# Nanobody substitutions against spectinomycin 9-adenylyltransferase

The target is spectinomycin 9-adenylyltransferase from Bacillales.

Target sequence: MNQQVILDNVTCLLKEELSDSVIGIYLHGSMAMGCYNPTQSDIDILVIIREKQPIDIYKKIARKLINIEDKMNLIKGFELSIVMEAFADKFIYPTPFEFHYSSFHKEKYRTDENYFCGGYEDPDLAAHFVITYNRGIVLFGEQIKDVIKPIDKRYYIESIKSDIEDALEGITDNPIYFVLNLSRVLLYLKESVISSKKEAGEWALNLVPTEYKGVIAKCLAKYNNEVEYLNLSKITLLNYATYMLKEIEEITIQE

Starting nanobody, numbered sequentially along its chain: EVQLVESGGGLVQAGGSLRLSCAASGFRVKLNDVDWYRQAPGKQRVVVASITKKGIKIYSNSVKGRFTISRDNAKNTVYLQMNSLKPEDTAVYYCAAYSETDLEPAEWYWGQGTQVTVSS

A model of the two together, with the target as the first chain:
């Protein structure tokens, strides 16, 4: 799958439908960080526009995104938000957005002409702004740092800690997610590095005790499509989660 | 194994209230996006309320202001509080989750439904 073809198609449709309202189209997440995996990763896009558009335009964008996903057989598809410039310039928490699309919304956008996810506030956009500011790529329009202003790092910390708060309950159902996100939280707290899950796992391999290196290595191998099966026991996963949560807690307390 | 079990349906008079529950197993409701759908007799199934994994709550215009979606992560359960019920709310109500596991592509899982009947 050619990543640039996907990005060219989505950029083209956004320019067509939003026209002169587009200030910037920014890639973030794992694809911007050089570690996109088509079976594991969303394609994360943040769009900044000058002024509110008619809802029918946003619904048309949703249908065109669905068309790209279907024609290119995208597994995880797009994670896309449209936000007005005013909220990229003067941050508000939770952040108002005009339109949101993800695979969760896909079938509803396809089959229900009255369905629309927009005109709400999204606390997760704070993290998207931070990630875009630090690791984003301009697909079209103005430079990121001319449009998006710095946001208090506490919003990013809250977001990544929220990703792991259910780790003990969830790690056996979602081992790759929790193993790599625990590593990502620890990396940020120790070194202030905004990372992909892959980068964080690779970092953690060099730091954790020997008994936990296998857990991370196996999750990375599955995440990179290097193995077909993930062979990890429940006890091994729970011990890893317990260890990492303790390390994270110790850093948090020392602050 | 992913499983969703609805409960709390029944017969209620117009203006009354019901609370539906969707108990989940095999995944964490905190990590997944969950819908409440309804299907009235002879109609297509339509979404009435959604809660995203990040906590955004979305409502159809027909239920906005009357229904509230919520979740309890400790009980691994999603709720639909239905107030000011109308006869047109009569339907089978389904919870559905778009579950993403690391080992498989994302899939939709559906409960078997619970009947809500609102008498005039």

Every structure and binding effect described here is a computational prediction, not a measurement.

## Round 1: S50V + T101L

The S50V + T101L variant is predicted to be detrimental to binding. In the binder's CDR2 loop, Ser50 rests against target Phe104, whereas valine meets target Lys108 instead. Binder position 101, in CDR3, only grazes target Asp173 and Asn174 with either side chain. The branched valine may fit poorly beside the aromatic ring, but the two effects cannot be separated. The starting sequence remains the working design.

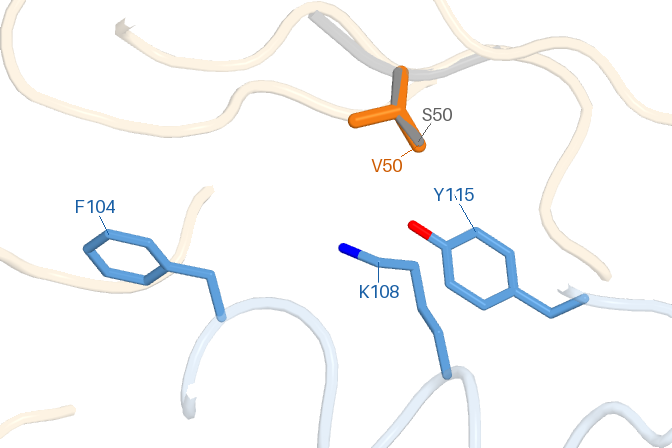
S50V beside target Phe104, Lys108 and Tyr115, with the old side chain gray, the new one orange and target residues blue. Throughout, dashed lines are the polar contacts of just the one model drawn; only those that persist from model to model count as bonds in the text.

## Round 2: D33K

The D33K variant's predicted grip is looser than before. Both aspartate and lysine at this CDR1 position lie against target Phe104, but nearby contacts shift. Binder Lys30 trades a hydrogen bond to target Ser162 for a salt bridge to Asp166, and binder Leu31 loses target Tyr177. A longer side chain of opposite charge may unsettle the loop, and Asp33 stays.

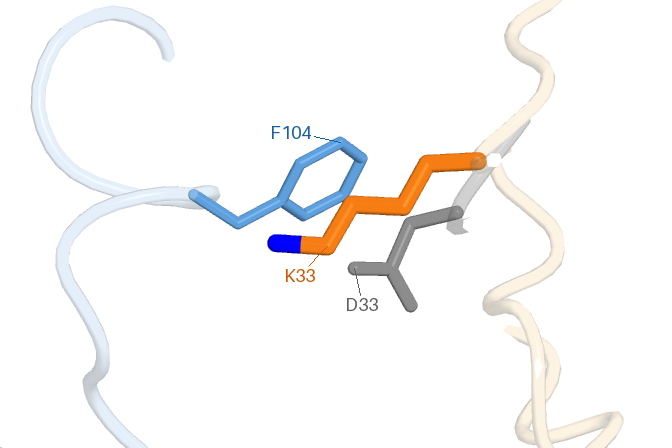
D33K beside target Phe104.

## Round 3: D35E

The binding prediction for D35E is a large loss. Asp35 in CDR1 touches target Phe104 and forms a salt bridge with target Lys108. Glutamate keeps both interactions, although binder Trp108 loses contact with Phe104. Since the charge is unchanged, the likely difficulty is fitting an extra methylene group into this site. The substitution is dropped.

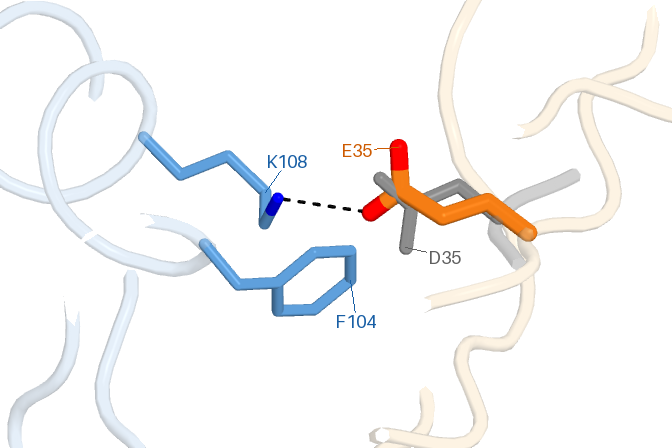
D35E with target Phe104 and Lys108.

## Round 4: R28G

The computed verdict on R28G is strongly detrimental. Arg28 in CDR1 pairs with target Asp166 and lies along Glu169 and Gly170 in an acidic helical stretch. With glycine, the binder can no longer be placed reliably on the target. Removing a long, positive side chain and loosening the backbone could both contribute. Arg28 is retained.

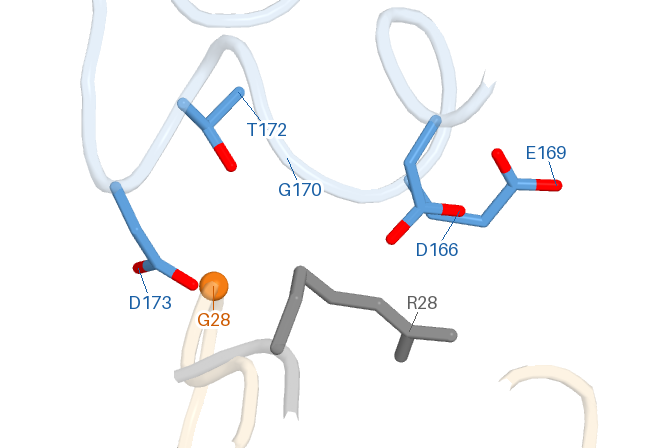
R28G, superimposed on the earlier design's pose, with target Asp166, Glu169, Gly170 and Asp173.

## Round 5: V34M

With V34M, the modelled grip on the target is tighter. Neither valine nor methionine at this CDR1 position does more than brush target Phe104, so direct contact does not explain the gain. New interactions appear elsewhere: binder Tyr98 hydrogen-bonds to target Ser103, while binder Ile56 and Leu103 reach target Tyr120 and Lys222, respectively. Methionine may act indirectly, by adjusting how the loops sit. V34M enters the working design.

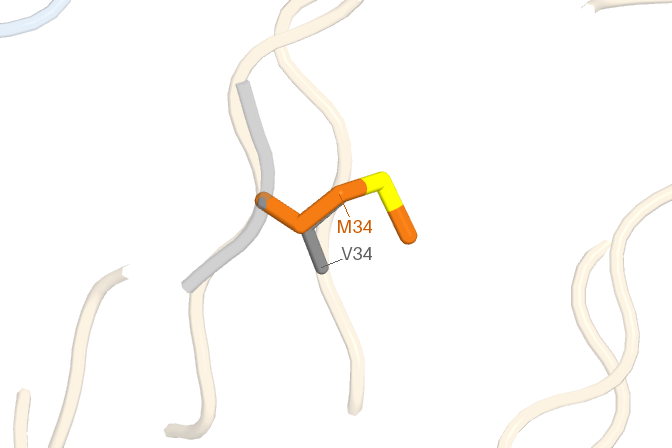
V34M, with no target residue near enough to be drawn.

## Round 6: Y98Q

For Y98Q, the prediction is a loss of binding strength. Tyr98 in CDR3 nestles against target Ser103 and Phe104 and hydrogen-bonds to the serine. Glutamine scarcely reaches either residue. Although it can form hydrogen bonds, it lacks the broad, flat ring that appears to suit this surface. The working design keeps Tyr98.

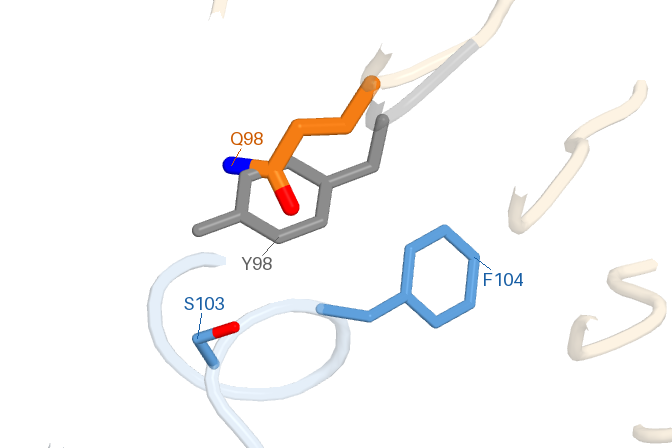
Y98Q beside target Ser103 and Phe104.

## Round 7: D35E

Evaluated with Met34 in place, D35E is again predicted to be strongly detrimental. Glutamate still touches target Phe104 and pairs with Lys108, and this time binder Trp108 keeps its contact. The interactions therefore do not account for the penalty, which suggests that a salt bridge can survive in an unfavorable geometry. Asp35 stays.

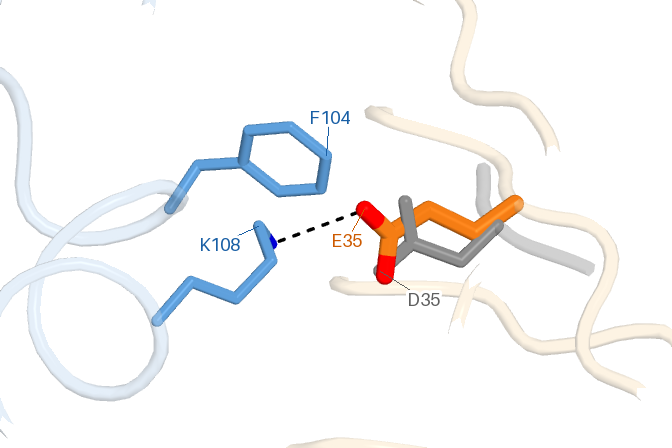
D35E next to target Phe104 and Lys108.

## Round 8: N32R

The N32R variant is expected to hold the target more tightly. Asn32 in CDR1 has no stable partner, whereas the longer, positive arginine forms a salt bridge with target Asp173. Its neighbors also rearrange: binder Lys30 takes over the salt bridge to target Asp166 from Arg28, and binder Leu31 settles against the same aspartate. Added charge complementarity with this acidic stretch plausibly explains the gain. N32R joins V34M in the working design.

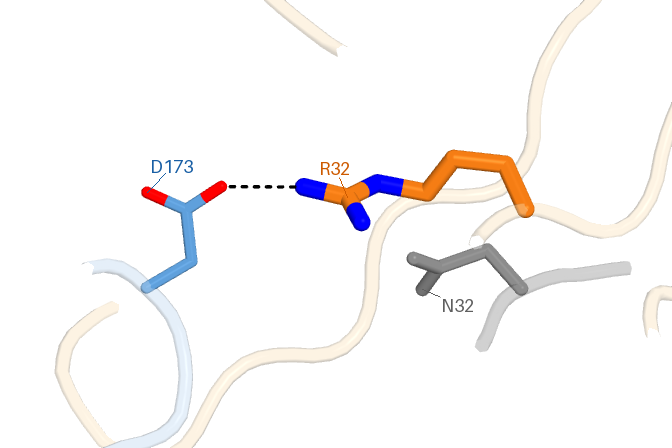
N32R with target Asp173.

## Round 9: D102F + L103H

The computed result for D102F + L103H is a large loss in binding. In CDR3, Asp102 accepts hydrogen bonds from the backbone of target Ile176 and Tyr177, and its own backbone bonds to target Asn174. Binder Leu103 makes nonpolar contact with target Pro175 and Leu230. The variant has no dependable binding position.

A phenylalanine ring cannot replace the carboxylate's hydrogen bonds, and histidine is more polar than leucine, so either substitution could be responsible. Neither is kept.

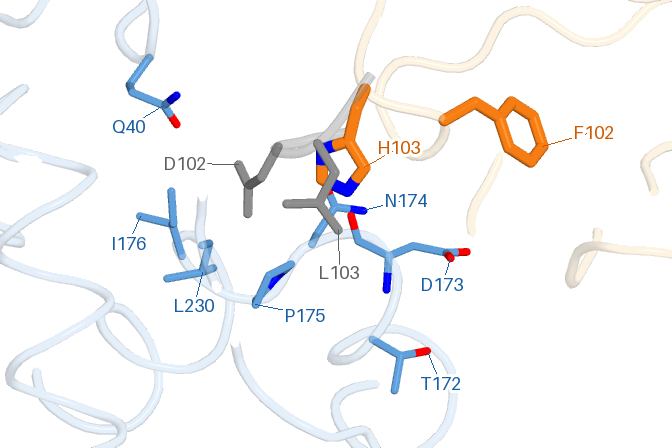
D102F + L103H, superimposed on the earlier design's pose, with target Asn174, Pro175, Ile176 and Leu230.

## Round 10: T52S

T52S is computed to be detrimental. Thr52 in CDR2 leans on target Phe104, while serine makes no lasting contact with the target. Both carry a hydroxyl, so threonine's methyl group probably supplies useful packing against the ring. Thr52 remains.

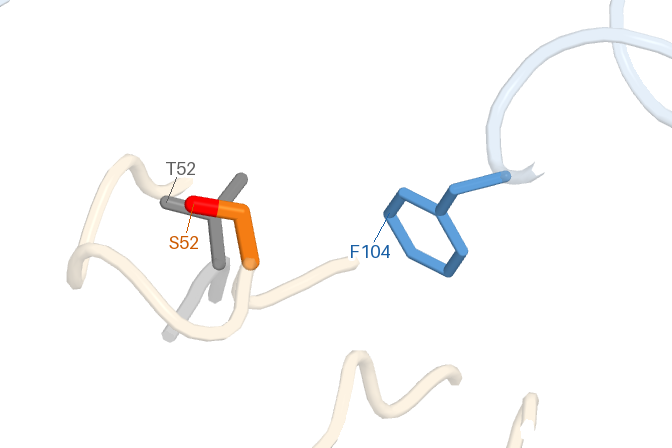
T52S beside target Phe104.

## Round 11: K30I

The K30I variant's predicted grip is about the same as before. Lys30 in CDR1 forms a salt bridge with target Asp166, whereas isoleucine only skims target Asp166 and Glu169. This bridge apparently adds little, perhaps because the attraction is offset by the cost of drawing charged groups away from water. The working design is unchanged.

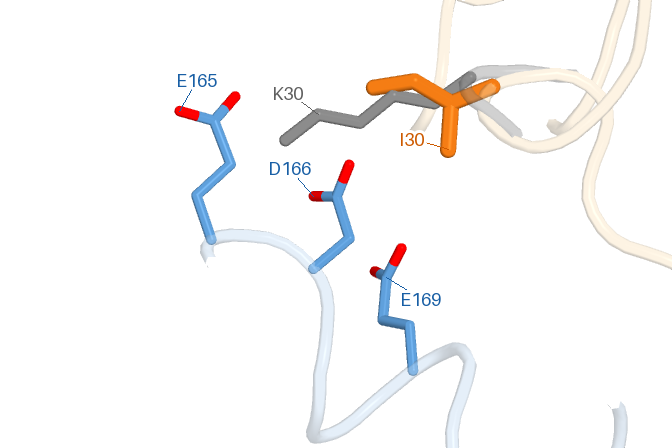
K30I with target Glu165, Asp166 and Glu169.

## Round 12: D35Q

The binding prediction for D35Q is a large loss. Binder Asp35 touches target Phe104 and pairs with Lys108, but the glutamine variant cannot be positioned with confidence. Glutamine both removes the charge and lengthens the side chain. Taken with the glutamate results, this suggests that aspartate's short reach matters, probably along with its charge. Asp35 is retained.

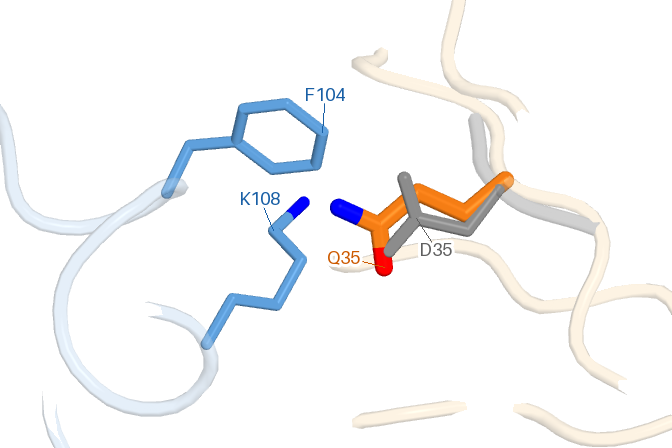
D35Q, superimposed on the earlier design's pose, with target Phe104 and Lys108.

## Round 13: W108F

The computed verdict on W108F is inconsequential. Tryptophan and phenylalanine at this CDR3 position both rest against target Phe104, so the smaller aromatic ring seems sufficient. With no clear advantage to the substitution, Trp108 stays.

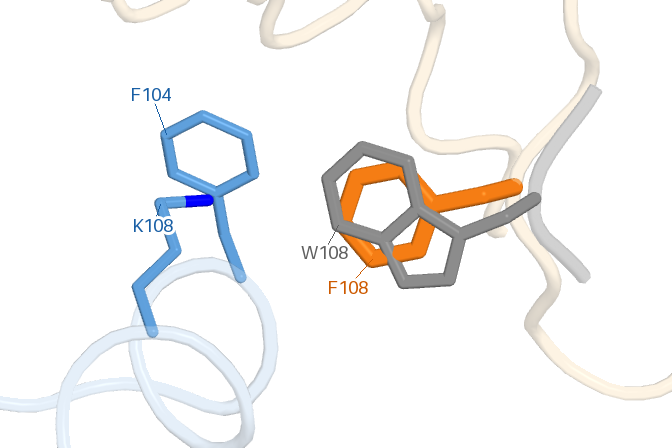
W108F near target Phe104 and Lys108.

## Round 14: D33I + Y98W

With D33I + Y98W, the modelled grip is far looser. Both new binder residues still touch target Phe104, but tryptophan loses the packing and hydrogen bond that Tyr98 makes with target Ser103. Binder Asp35 and Ser50 also lose contact with Phe104, and new hydrogen bonds elsewhere do not compensate. The bulkier ring, the loss of charge at position 33, or both may disturb this cluster. The pair is discarded.

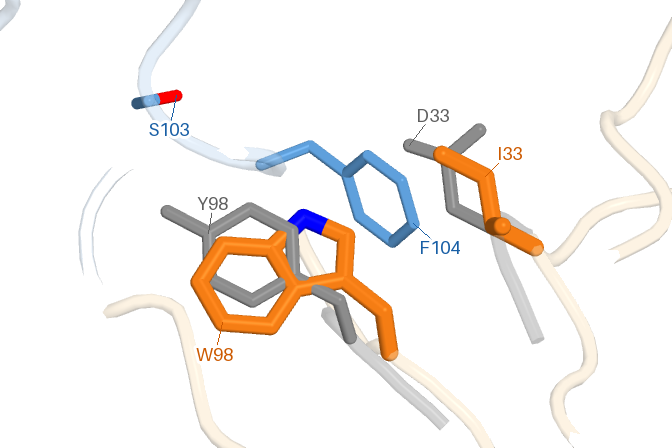
D33I + Y98W beside target Ser103 and Phe104.

## Round 15: K30H + E100N

For K30H + E100N, the prediction is a gain in binding. In CDR1, histidine gives up the salt bridge to target Asp166 but stays against it and hydrogen-bonds to target Glu169, which now also pairs with binder Arg28.

In CDR3, Glu100 forms a salt bridge with target Lys76 and a hydrogen bond with Ser103, but sits near the like charge of target Asp42. Neutral asparagine hydrogen-bonds to both Lys76 and Ser103, presumably escaping that repulsion. Neither substitution is tested alone, so the credit belongs to the pair, and both are carried forward.

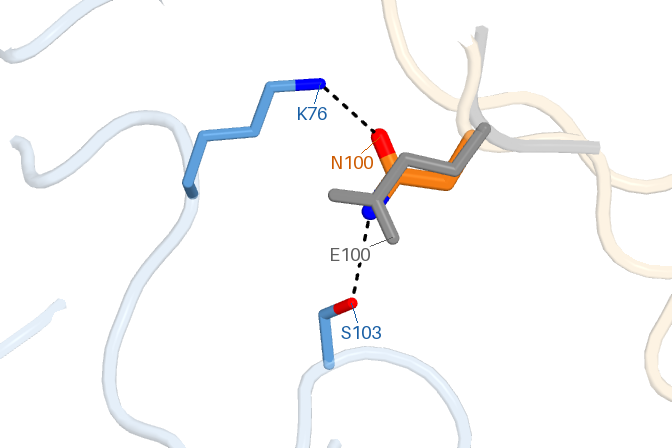
E100N with target Lys76 and Ser103.

## The final design: K30H + N32R + V34M + E100N

The best design of the series is predicted to bind far better than the starting nanobody, and its interface is modelled with confidence.

Final sequence: EVQLVESGGGLVQAGGSLRLSCAASGFRVHLRDMDWYRQAPGKQRVVVASITKKGIKIYSNSVKGRFTISRDNAKNTVYLQMNSLKPEDTAVYYCAAYSNTDLEPAEWYWGQGTQVTVSS

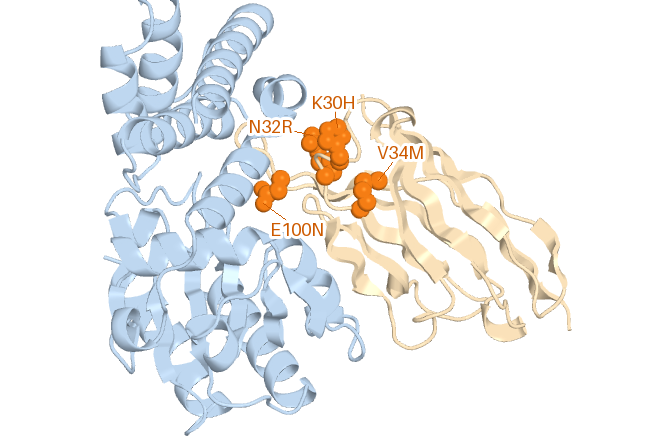
The whole final complex, with the target pale blue, the binder pale orange and side chains that differ from the start as orange spheres.

## What this target wants from a binder

The predictions favor a close fit around target Phe104, supplied by binder Asp33, Asp35, Ser50, Thr52, Tyr98 and Trp108. They prefer a short acid at 35 for target Lys108, threonine's methyl group at 52, and tyrosine at 98 for target Ser103. Position 108 accepts tryptophan or phenylalanine, and methionine at 34 appears to help indirectly.

Opposite the target's acidic stretch from Asp166 to Asp173, they favor arginines at binder positions 28 and 32, while position 30 needs no positive charge. In CDR3, they favor keeping Asp102 and Leu103 together, the acid for the target's backbone and the leucine for its nonpolar patch. Neutral, polar Asn100 is favored in combination with His30.

The changes to avoid, by these predictions, are lengthening binder residue 35, reducing Arg28 to glycine, reversing the charge at 33, trimming Thr52 or Tyr98, and putting aromatic rings at both 102 and 103. Around target Phe104, even a conservative substitution can carry a large predicted cost.